Minibinder variants against a Eubacteriales nucleoside-triphosphatase

Target, nucleoside-triphosphatase from Eubacteriales: MEIKNVFVTGRKKCGKSTLINNILNELNITYSGYRTLPYYINNVQQGFYIHGYIENENICKPISVKIQDYKMVPIIETFEFIGVDILKKSIEASNSKLILLDEIGFLEKEAYKFKKEIIRCLDNNKFVLGVLRKMNDEFLNYIKGREDTLVIDIENIDYKDRKEMLKNIVNILKKEEINT

Starting binder: MTTDELFEKIFEEKVQRGRQIMDDFDENSKGMSEEERERIEEMLIEGFKKDLNRHMRAMSEYERANK

Backbone model:
Amino acid sequence: MEIKNVFVTGRKKCGKSTLINNILNELNITYSGYRTLPYYINNVQQGFYIHGYIENENICKPISVKIQDYKMVPIIETFEFIGVDILKKSIEASNSKLILLDEIGFLEKEAYKFKKEIIRCLDNNKFVLGVLRKMNDEFLNYIKGREDTLVIDIENIDYKDRKEMLKNIVNILKKEEINT
Amino acid sequence: MTTDELFEKIFEEKVQRGRQIMDDFDENSKGMSEEERERIEEMLIEGFKKDLNRHMRAMSEYERANK
């Protein structure tokens, strides 16, 4: 069984995004998919956006809103319309060999169409690189249990071991280029 | 103002309004039991969630139809 889906997991602020960015920079390839990013007004976090990486499109829409101290209200329809569209286009994009799924977490818990498209990305012949939220959840556990999927917990890995891990991940994701 | 800009403006106004409603509720519910306050708070949050999701759906459908 060939590994084609690679995910990083770990606690908040343990360097997951930095590692993902370093892997993408080393690969230096066109990719599609999405990121979830915080947004701010006057240095106060307002919620999260989904940012889509689809050629010739500027996709940036709210997926949650902070309404009170630490209360985050999800916007499921953003996932079900915008998110689904991003993933369908990512599967179909002829100029992209890698789909970024950063992050698969809890905000999309009730976004069943979006979750189905995530599975289609994992089943597709393109490589997937992503971030899984570290939590006990049936959907996340299903992803972790796939035979075509590698999940690496970086929470307790020091920076020297992360450099070797980065090289290993890059080698995995470059195998498609060798066979072409 | 474009239609896209109007949808975004109304979205932000709904968010600000929802935040104000919750702040007002917190201020005016200090005499309630913890159980009643939590129940009403959940109702208000659920209504706010539904309103934002309805608006986002409308905005998304408009953008799809006009791209």
């Amino acid at each position: 069984m060939e590994i084609k889906n690679v995910f990083v997991t770990g606690r908040k602020k343990c360097g997951k995004s930095t590692l993902i960015n370093n892997i993408l920079n080393e690969l230096n390839i066109t990719y599609s998919g999405y990121r979830t990013l915080p947004y701010y007004i006057n240095n106060v976090q307002q919620g999260f956006y989904i940012h889509g990486y689809i050629e010739n499109e500027n996709i940036c829409k709210p997926i949650s809103v902070k309404i009170q101290d630490y209360k985050m209200v999800p916007i499921i329809e953003t996932f079900e319309f915008i998110g689904v569209d991003i993933l369908k286009k990512s599967i179909e994009a002829s100029n992209s060999k890698l789909i970024l799924l950063d992050e698969i977490g809890f905000l999309e818990k009730e976004a069943y169409k979006f979750k189905k498209e995530i599975i289609r990305c994992l089943d597709n012949n393109k490589f997937v690189l992503g971030v899984l939220r570290k939590m006990n959840d049936e959907f996340l556990n299903y992803i972790k249990g796939r035979e075509d999927t590698l999940v690496i917990d970086i929470e307790n890995i020091d920076y020297k071991d992360r450099k070797e891990m980065l090289k290993n991940i890059v080698n995995i994701l470059k195998k498609e280029e060798i066979n072409t | 103002m474009t239609t896209d800009e109007l949808f975004e403006k109304i979205f932000e106004e709904k968010v600000q309004r929802g935040r104000q409603i919750m702040d007002d509720f917190d201020e005016n519910s200090k005499g309630m039991s913890e159980e009643e306050r939590e129940r009403i708070e959940e109702m208000l949050i659920e209504g706010f969630k539904k309103d934002l999701n309805r608006h986002m759906r409308a905005m998304s459908e408009y953008e799809r139809a006009n791209k």

Every structure and binding effect described here was predicted by computation, not measured.

M59Y was a predicted gain for binding. On the binder's second helix, Met59 had rested against target Lys61, and tyrosine did likewise, while binder Met56 lost touch with target Glu77 and Thr78. The contacts alone did not explain the gain, though a broad ring may cover the lysine's hydrocarbon stem better. This mutant became the working design.

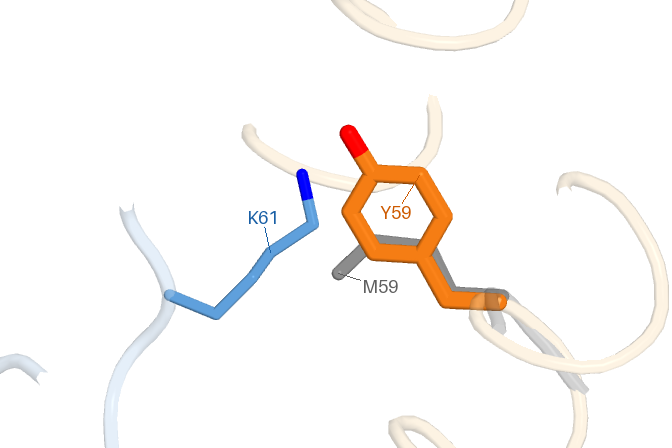
M59Y beside target Lys61, with the old side chain in gray, the new one in orange and the target residue in blue. The close-ups each come from a single predicted structure, whose polar contacts are dashed; the text goes by what most predictions agree on, which may be fewer bonds.

With Y59N, affinity for the target was expected to decrease sharply. Asparagine hardly reached target Lys61, where tyrosine had lain, and binder Arg57 came away from target Phe81. The short, polar side chain probably offered too little surface. Tyr59 stayed.

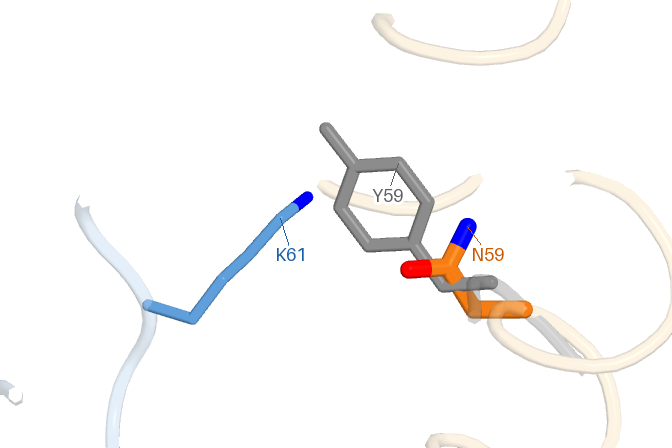
Y59N beside target Lys61.

The computed binding call for D26Q was essentially no change. Asp26, on the binder's first helix, had hydrogen-bonded to target Gln68, whereas glutamine only grazed it. That bond apparently contributed little. The working design kept Asp26.

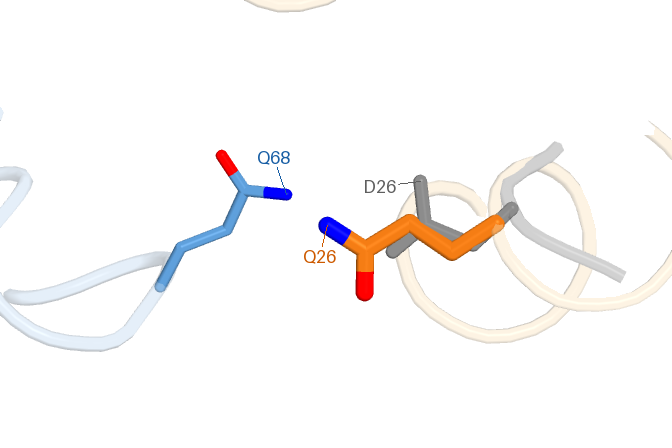
D26Q with target Gln68.

Given E41Y, binding was expected to be about unaltered. This second-helix position traded a salt bridge to target Lys71 for a hydrogen bond and close contact with target Gln68, perhaps an even exchange. The change was not carried forward.

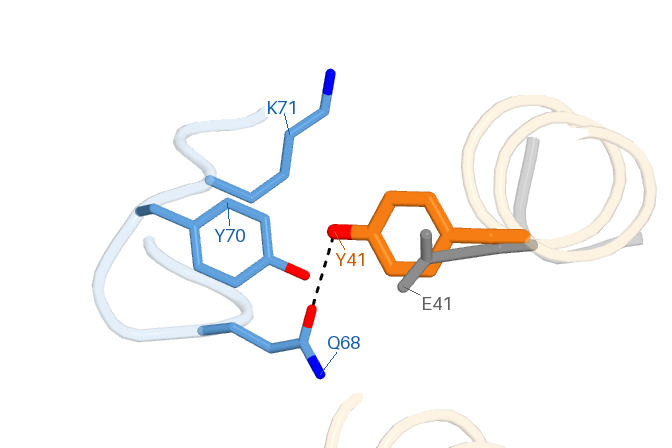
E41Y among target Gln68, Tyr70 and Lys71.

Relative to the working design, the I45L and E61K mutant improved predicted binding. Both changes lay on the second helix. Binder Leu45 kept isoleucine's contact with target Lys71 and also reached Ile67, while binder Lys61 leaned on target Phe81 as glutamate had. Binder Lys49, Leu52 and Met56 picked up target Pro74, Ile75 and Glu77, respectively, although binder Phe48 left target Val73. The helix may have seated more snugly, but neither change could be credited alone. Both entered the working design.

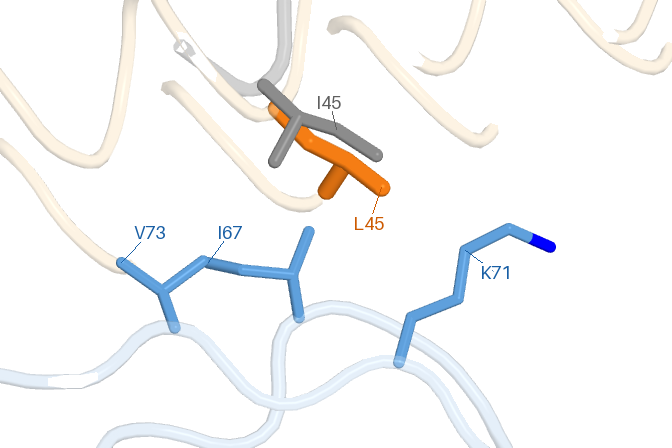
I45L with target Ile67, Lys71 and Val73.

M22F with N53H was a large predicted loss for binding. Asn53, on the binder's second helix, had hydrogen-bonded to the target backbone at Pro74, Ile76 and Glu77; histidine stayed against this stretch but bonded only to Ile76. On the first helix, Phe22 kept methionine's contact with target Ile67 but not Gln68, and binder Leu45 shifted from target Ile67 and Lys71 to Val73. Asparagine's compact amide, both donor and acceptor, plausibly matched that backbone better, though the bulkier Phe22 could also have been responsible. Neither change was kept.

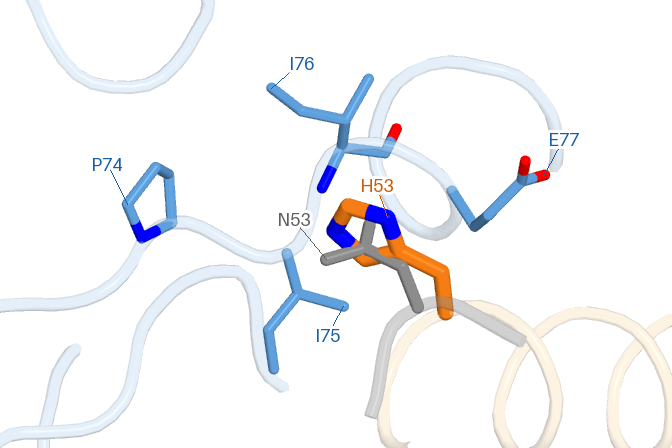
N53H along target Pro74, Ile75, Ile76 and Glu77.

With S60D and E63D together, affinity was predicted to fall steeply. On the binder's second helix, Ser60 had touched target Phe81, whereas Asp60 brought a negative charge close to target Glu77. Shortening binder Glu63 to aspartate broke its salt bridge with target Lys61, and binder Asn53 also lost its bond to target Pro74. Repulsion and reduced reach could each have contributed. The working design stood.

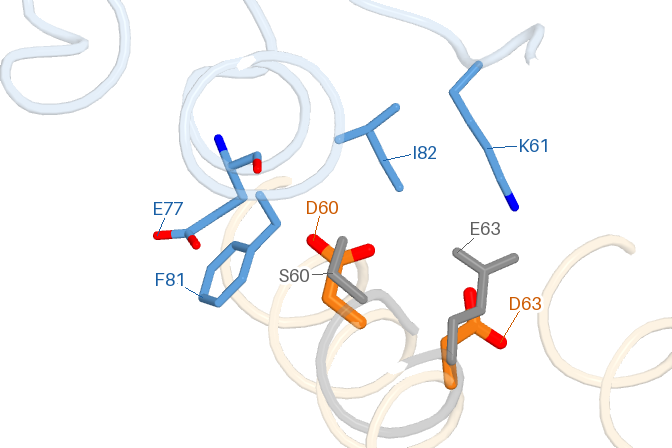
S60D and E63D with target Lys61, Glu77, Phe81 and Ile82.

For R57K with K61E, the modelled binding call was no appreciable change. On the binder's second helix, Lys57 lay against target Glu77 and Phe81 as arginine had, but without the salt bridge to Glu77. Binder position 61, back to glutamate, still met Phe81. This suggested that neither that bridge nor the charge at 61 was critical, unless their effects cancelled. The binder kept Arg57 and Lys61.

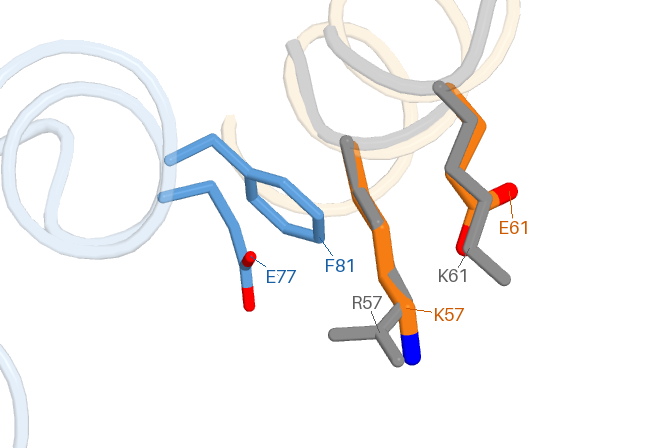
R57K and K61E near target Glu77 and Phe81.

Given F11Y and N53K, greatly diminished binding was expected. Phe11, on the binder's first helix, had sat against target Pro62, Val65 and Ile75, and binder Asn53 had bonded to the target backbone. The mutant could not be placed reliably on the target, so its contacts were unknown. A hydroxyl in a nonpolar patch and the loss of the amide were both possible causes. The pair was dropped.

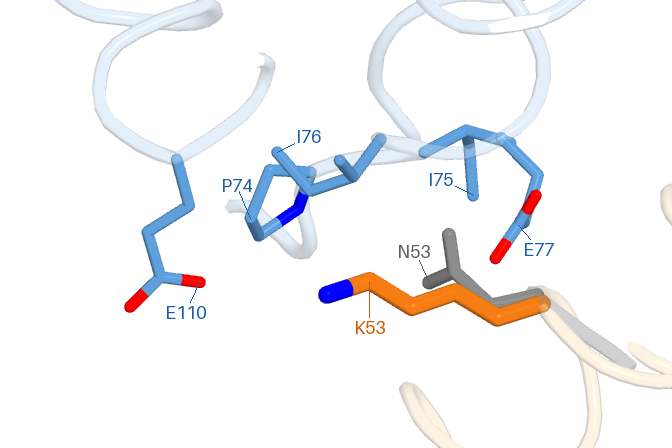
N53K, with the mutant laid onto the earlier design's pose, near target Pro74, Ile75, Ile76, Glu77 and Glu110.

Compared with the working design, the R57K and Y59R mutant reduced predicted binding severely. Binder Tyr59 had both lain against target Lys61 and hydrogen-bonded to it; arginine instead set one positive charge beside another. Binder Lys57 touched only target Glu77, without the salt bridge, and binder Leu52 lost target Val65 and Ile75. Since R57K had been tolerated in another pairing, repulsion at 59 seemed the likelier cause, though it was not isolated. Neither change was adopted.

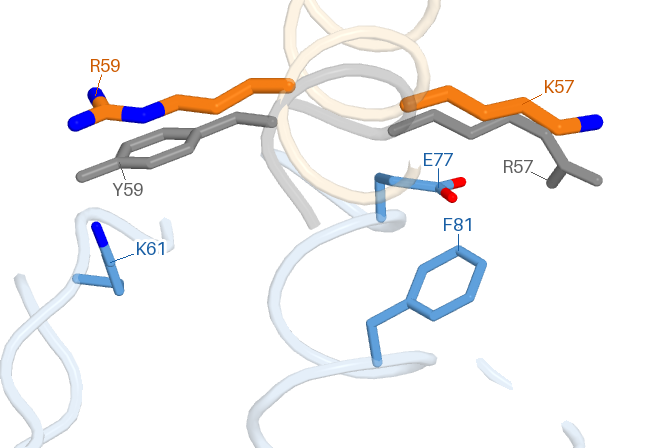
R57K and Y59R with target Lys61, Glu77 and Phe81.

F11W with R19M was computed to be roughly binding-neutral. Tryptophan covered the same target residues as phenylalanine: Pro62, Val65 and Ile75. Further along the binder's first helix, Met19 preserved arginine's contact with target Ile67 but gave up its hydrogen bonds to Gln46 and the Lys66 backbone. The salt bridge from binder Glu41 to target Lys71 also disappeared. The patch seemed to accept a larger ring, and the polar links were either minor or compensated for. Phe11 and Arg19 remained.

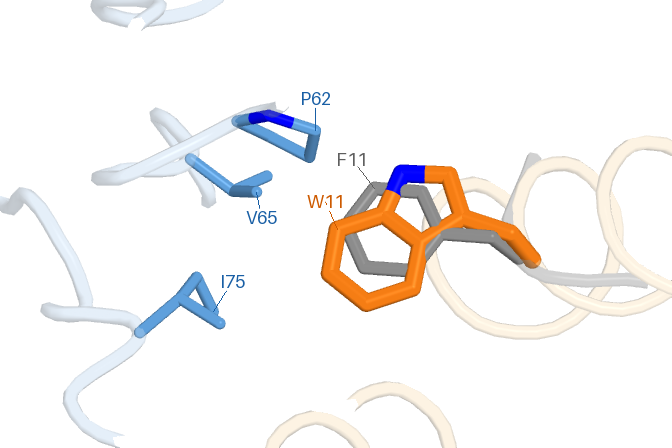
F11W against target Pro62, Val65 and Ile75.

In the case of F11L, affinity was expected to drop a long way. Leucine merely brushed target Pro62 and no longer reached Val65 or Ile75. Binder Leu52 also lost target Ile75, and binder Met56 lost target Pro62 and Thr78. Being nonpolar was apparently not enough here: an aromatic ring probably filled the space and supported its neighbours. The working design kept Phe11.

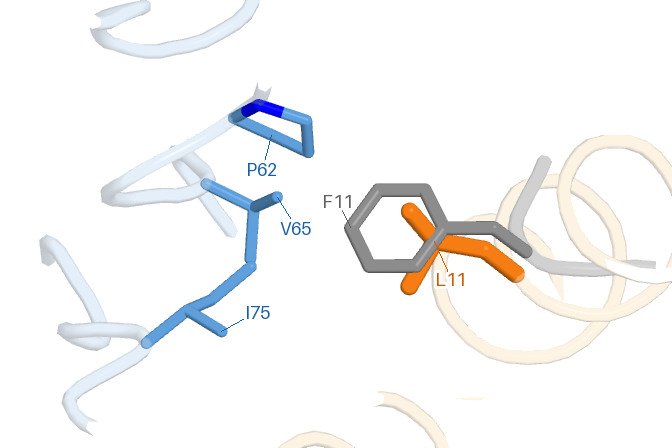
F11L against target Pro62, Val65 and Ile75.

The predicted binding call for F11Y with E41D was a heavy loss. No trustworthy arrangement of the complex emerged, leaving unknown what became of binder Phe11's nonpolar contacts and binder Glu41's salt bridge to target Lys71. That bridge had been lost before without evident cost, and both Tyr11 mutants had fared poorly. Suspicion therefore fell on burying the tyrosine hydroxyl, although F11Y was not tested alone. The mutant was set aside.

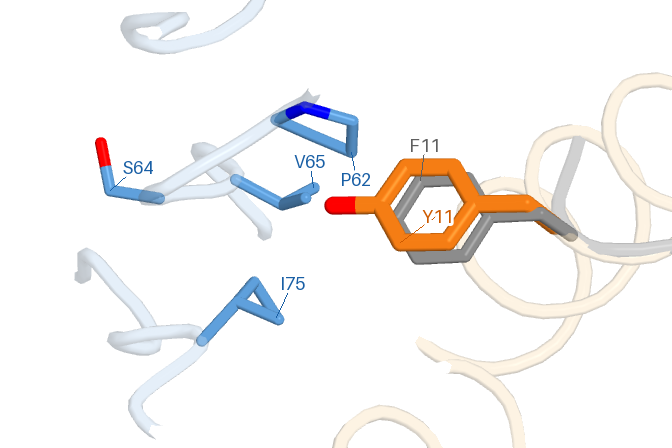
F11Y, with the mutant laid onto the earlier design's pose, near target Pro62, Ser64, Val65 and Ile75.

Given E12L, binding was expected to be diminished. On the binder's first helix, Glu12 had only skimmed target Tyr39, and leucine made similarly faint contact with target Tyr49. Elsewhere, binder Leu45, Lys49 and Leu52 parted from target Lys71, Pro74 and Ile75, respectively. The local contacts did not explain the loss, which may have been indirect. Glu12 stayed.

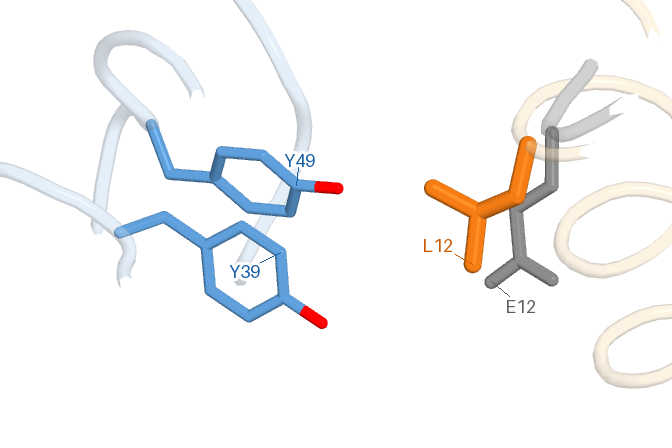
E12L near target Tyr39 and Tyr49.

Relative to the working design, the R64K mutant did essentially nothing to predicted binding. Arg64, near the end of the binder's second helix, had rested on target Phe81, while lysine found no lasting partner. That contact appeared dispensable. The change was not taken up.

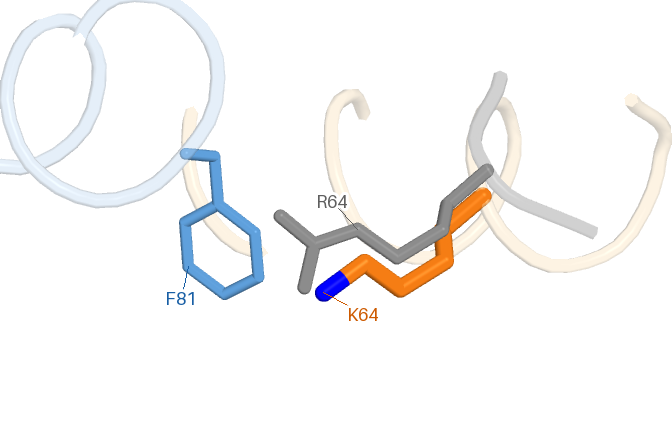
R64K beside target Phe81.

S60L with R64Q was a modelled gain for binding. Where binder Ser60 had met only target Phe81, leucine reached Glu77, Phe81 and Ile82. Binder Gln64 kept arginine's contact with Phe81, while binder Leu52 and Met56 lost target Val65 and Thr78, respectively. Fuller nonpolar coverage around Phe81 and Ile82 was a plausible reason, although the two changes were not separated. Both joined the working design.

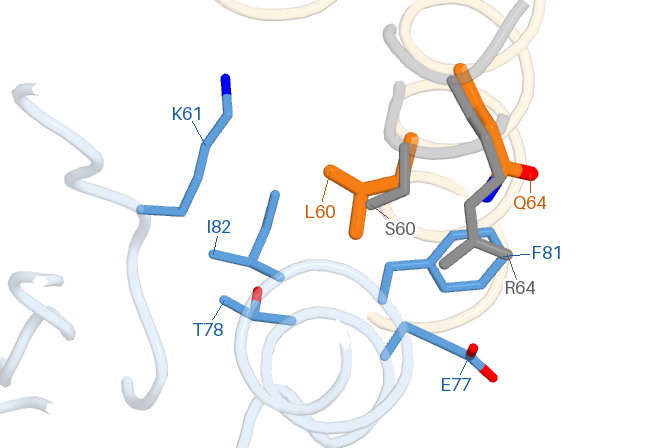
S60L and R64Q with target Lys61, Glu77, Thr78, Phe81 and Ile82.

With Y59E, affinity was predicted to decrease. Glutamate replaced tyrosine's hydrogen bond to target Lys61 with a salt bridge; binder Met56 lost target Pro62, and binder Phe48 regained target Val73. Opposite charge was thus no substitute for tyrosine. Taken with methionine, asparagine and arginine, this suggested that the position favored a large, uncharged side chain. Tyr59 was retained.

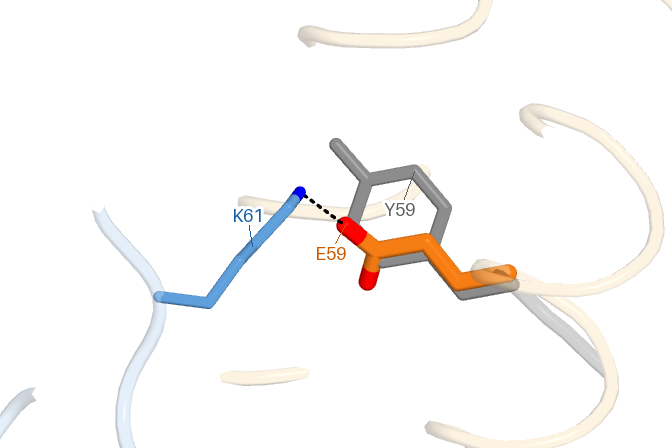
Y59E beside target Lys61.

The best design overall carried I45L, M59Y, S60L, E61K and R64Q. It ranked far above the start in predicted binding, and its interface was modelled with confidence.

Final binder: MTTDELFEKIFEEKVQRGRQIMDDFDENSKGMSEEERERIEEMLLEGFKKDLNRHMRAYLKYEQANK

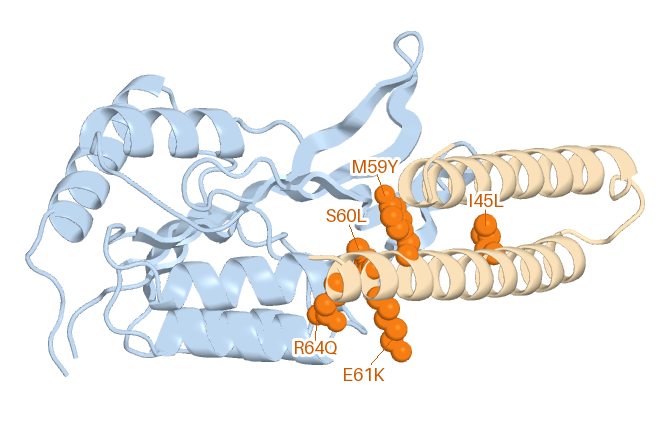
The whole final complex, with the target in pale blue, the binder in pale orange and side chains that differ from the start as orange spheres.

Against this target, the predictions favored a well-filled nonpolar interface. Binder position 11 called for an aromatic ring over target Pro62, Val65 and Ile75, either phenylalanine or possibly tryptophan. Binder Val15, Leu52 and Met56 shared that patch, while binder Met22, Leu45 and Phe48 gathered around target Ile67. The best design also had asparagine at 53 to bond with the target backbone, tyrosine at 59 beside target Lys61, and leucine at 60 against target Phe81 and Ile82. The substitutions at binder positions 19, 26, 57, 61 and 64, and tyrosine at 41, appeared tolerable, though several were seen only in pairs.

The predictions argued against leucine at binder position 11 or 12, and against short or charged side chains at 59. On the less certain evidence of paired changes, they also disfavored tyrosine at 11, phenylalanine at 22, histidine or lysine at 53, an acid at 60 near target Glu77, and shortening the glutamate at 63 or, more doubtfully, at 41.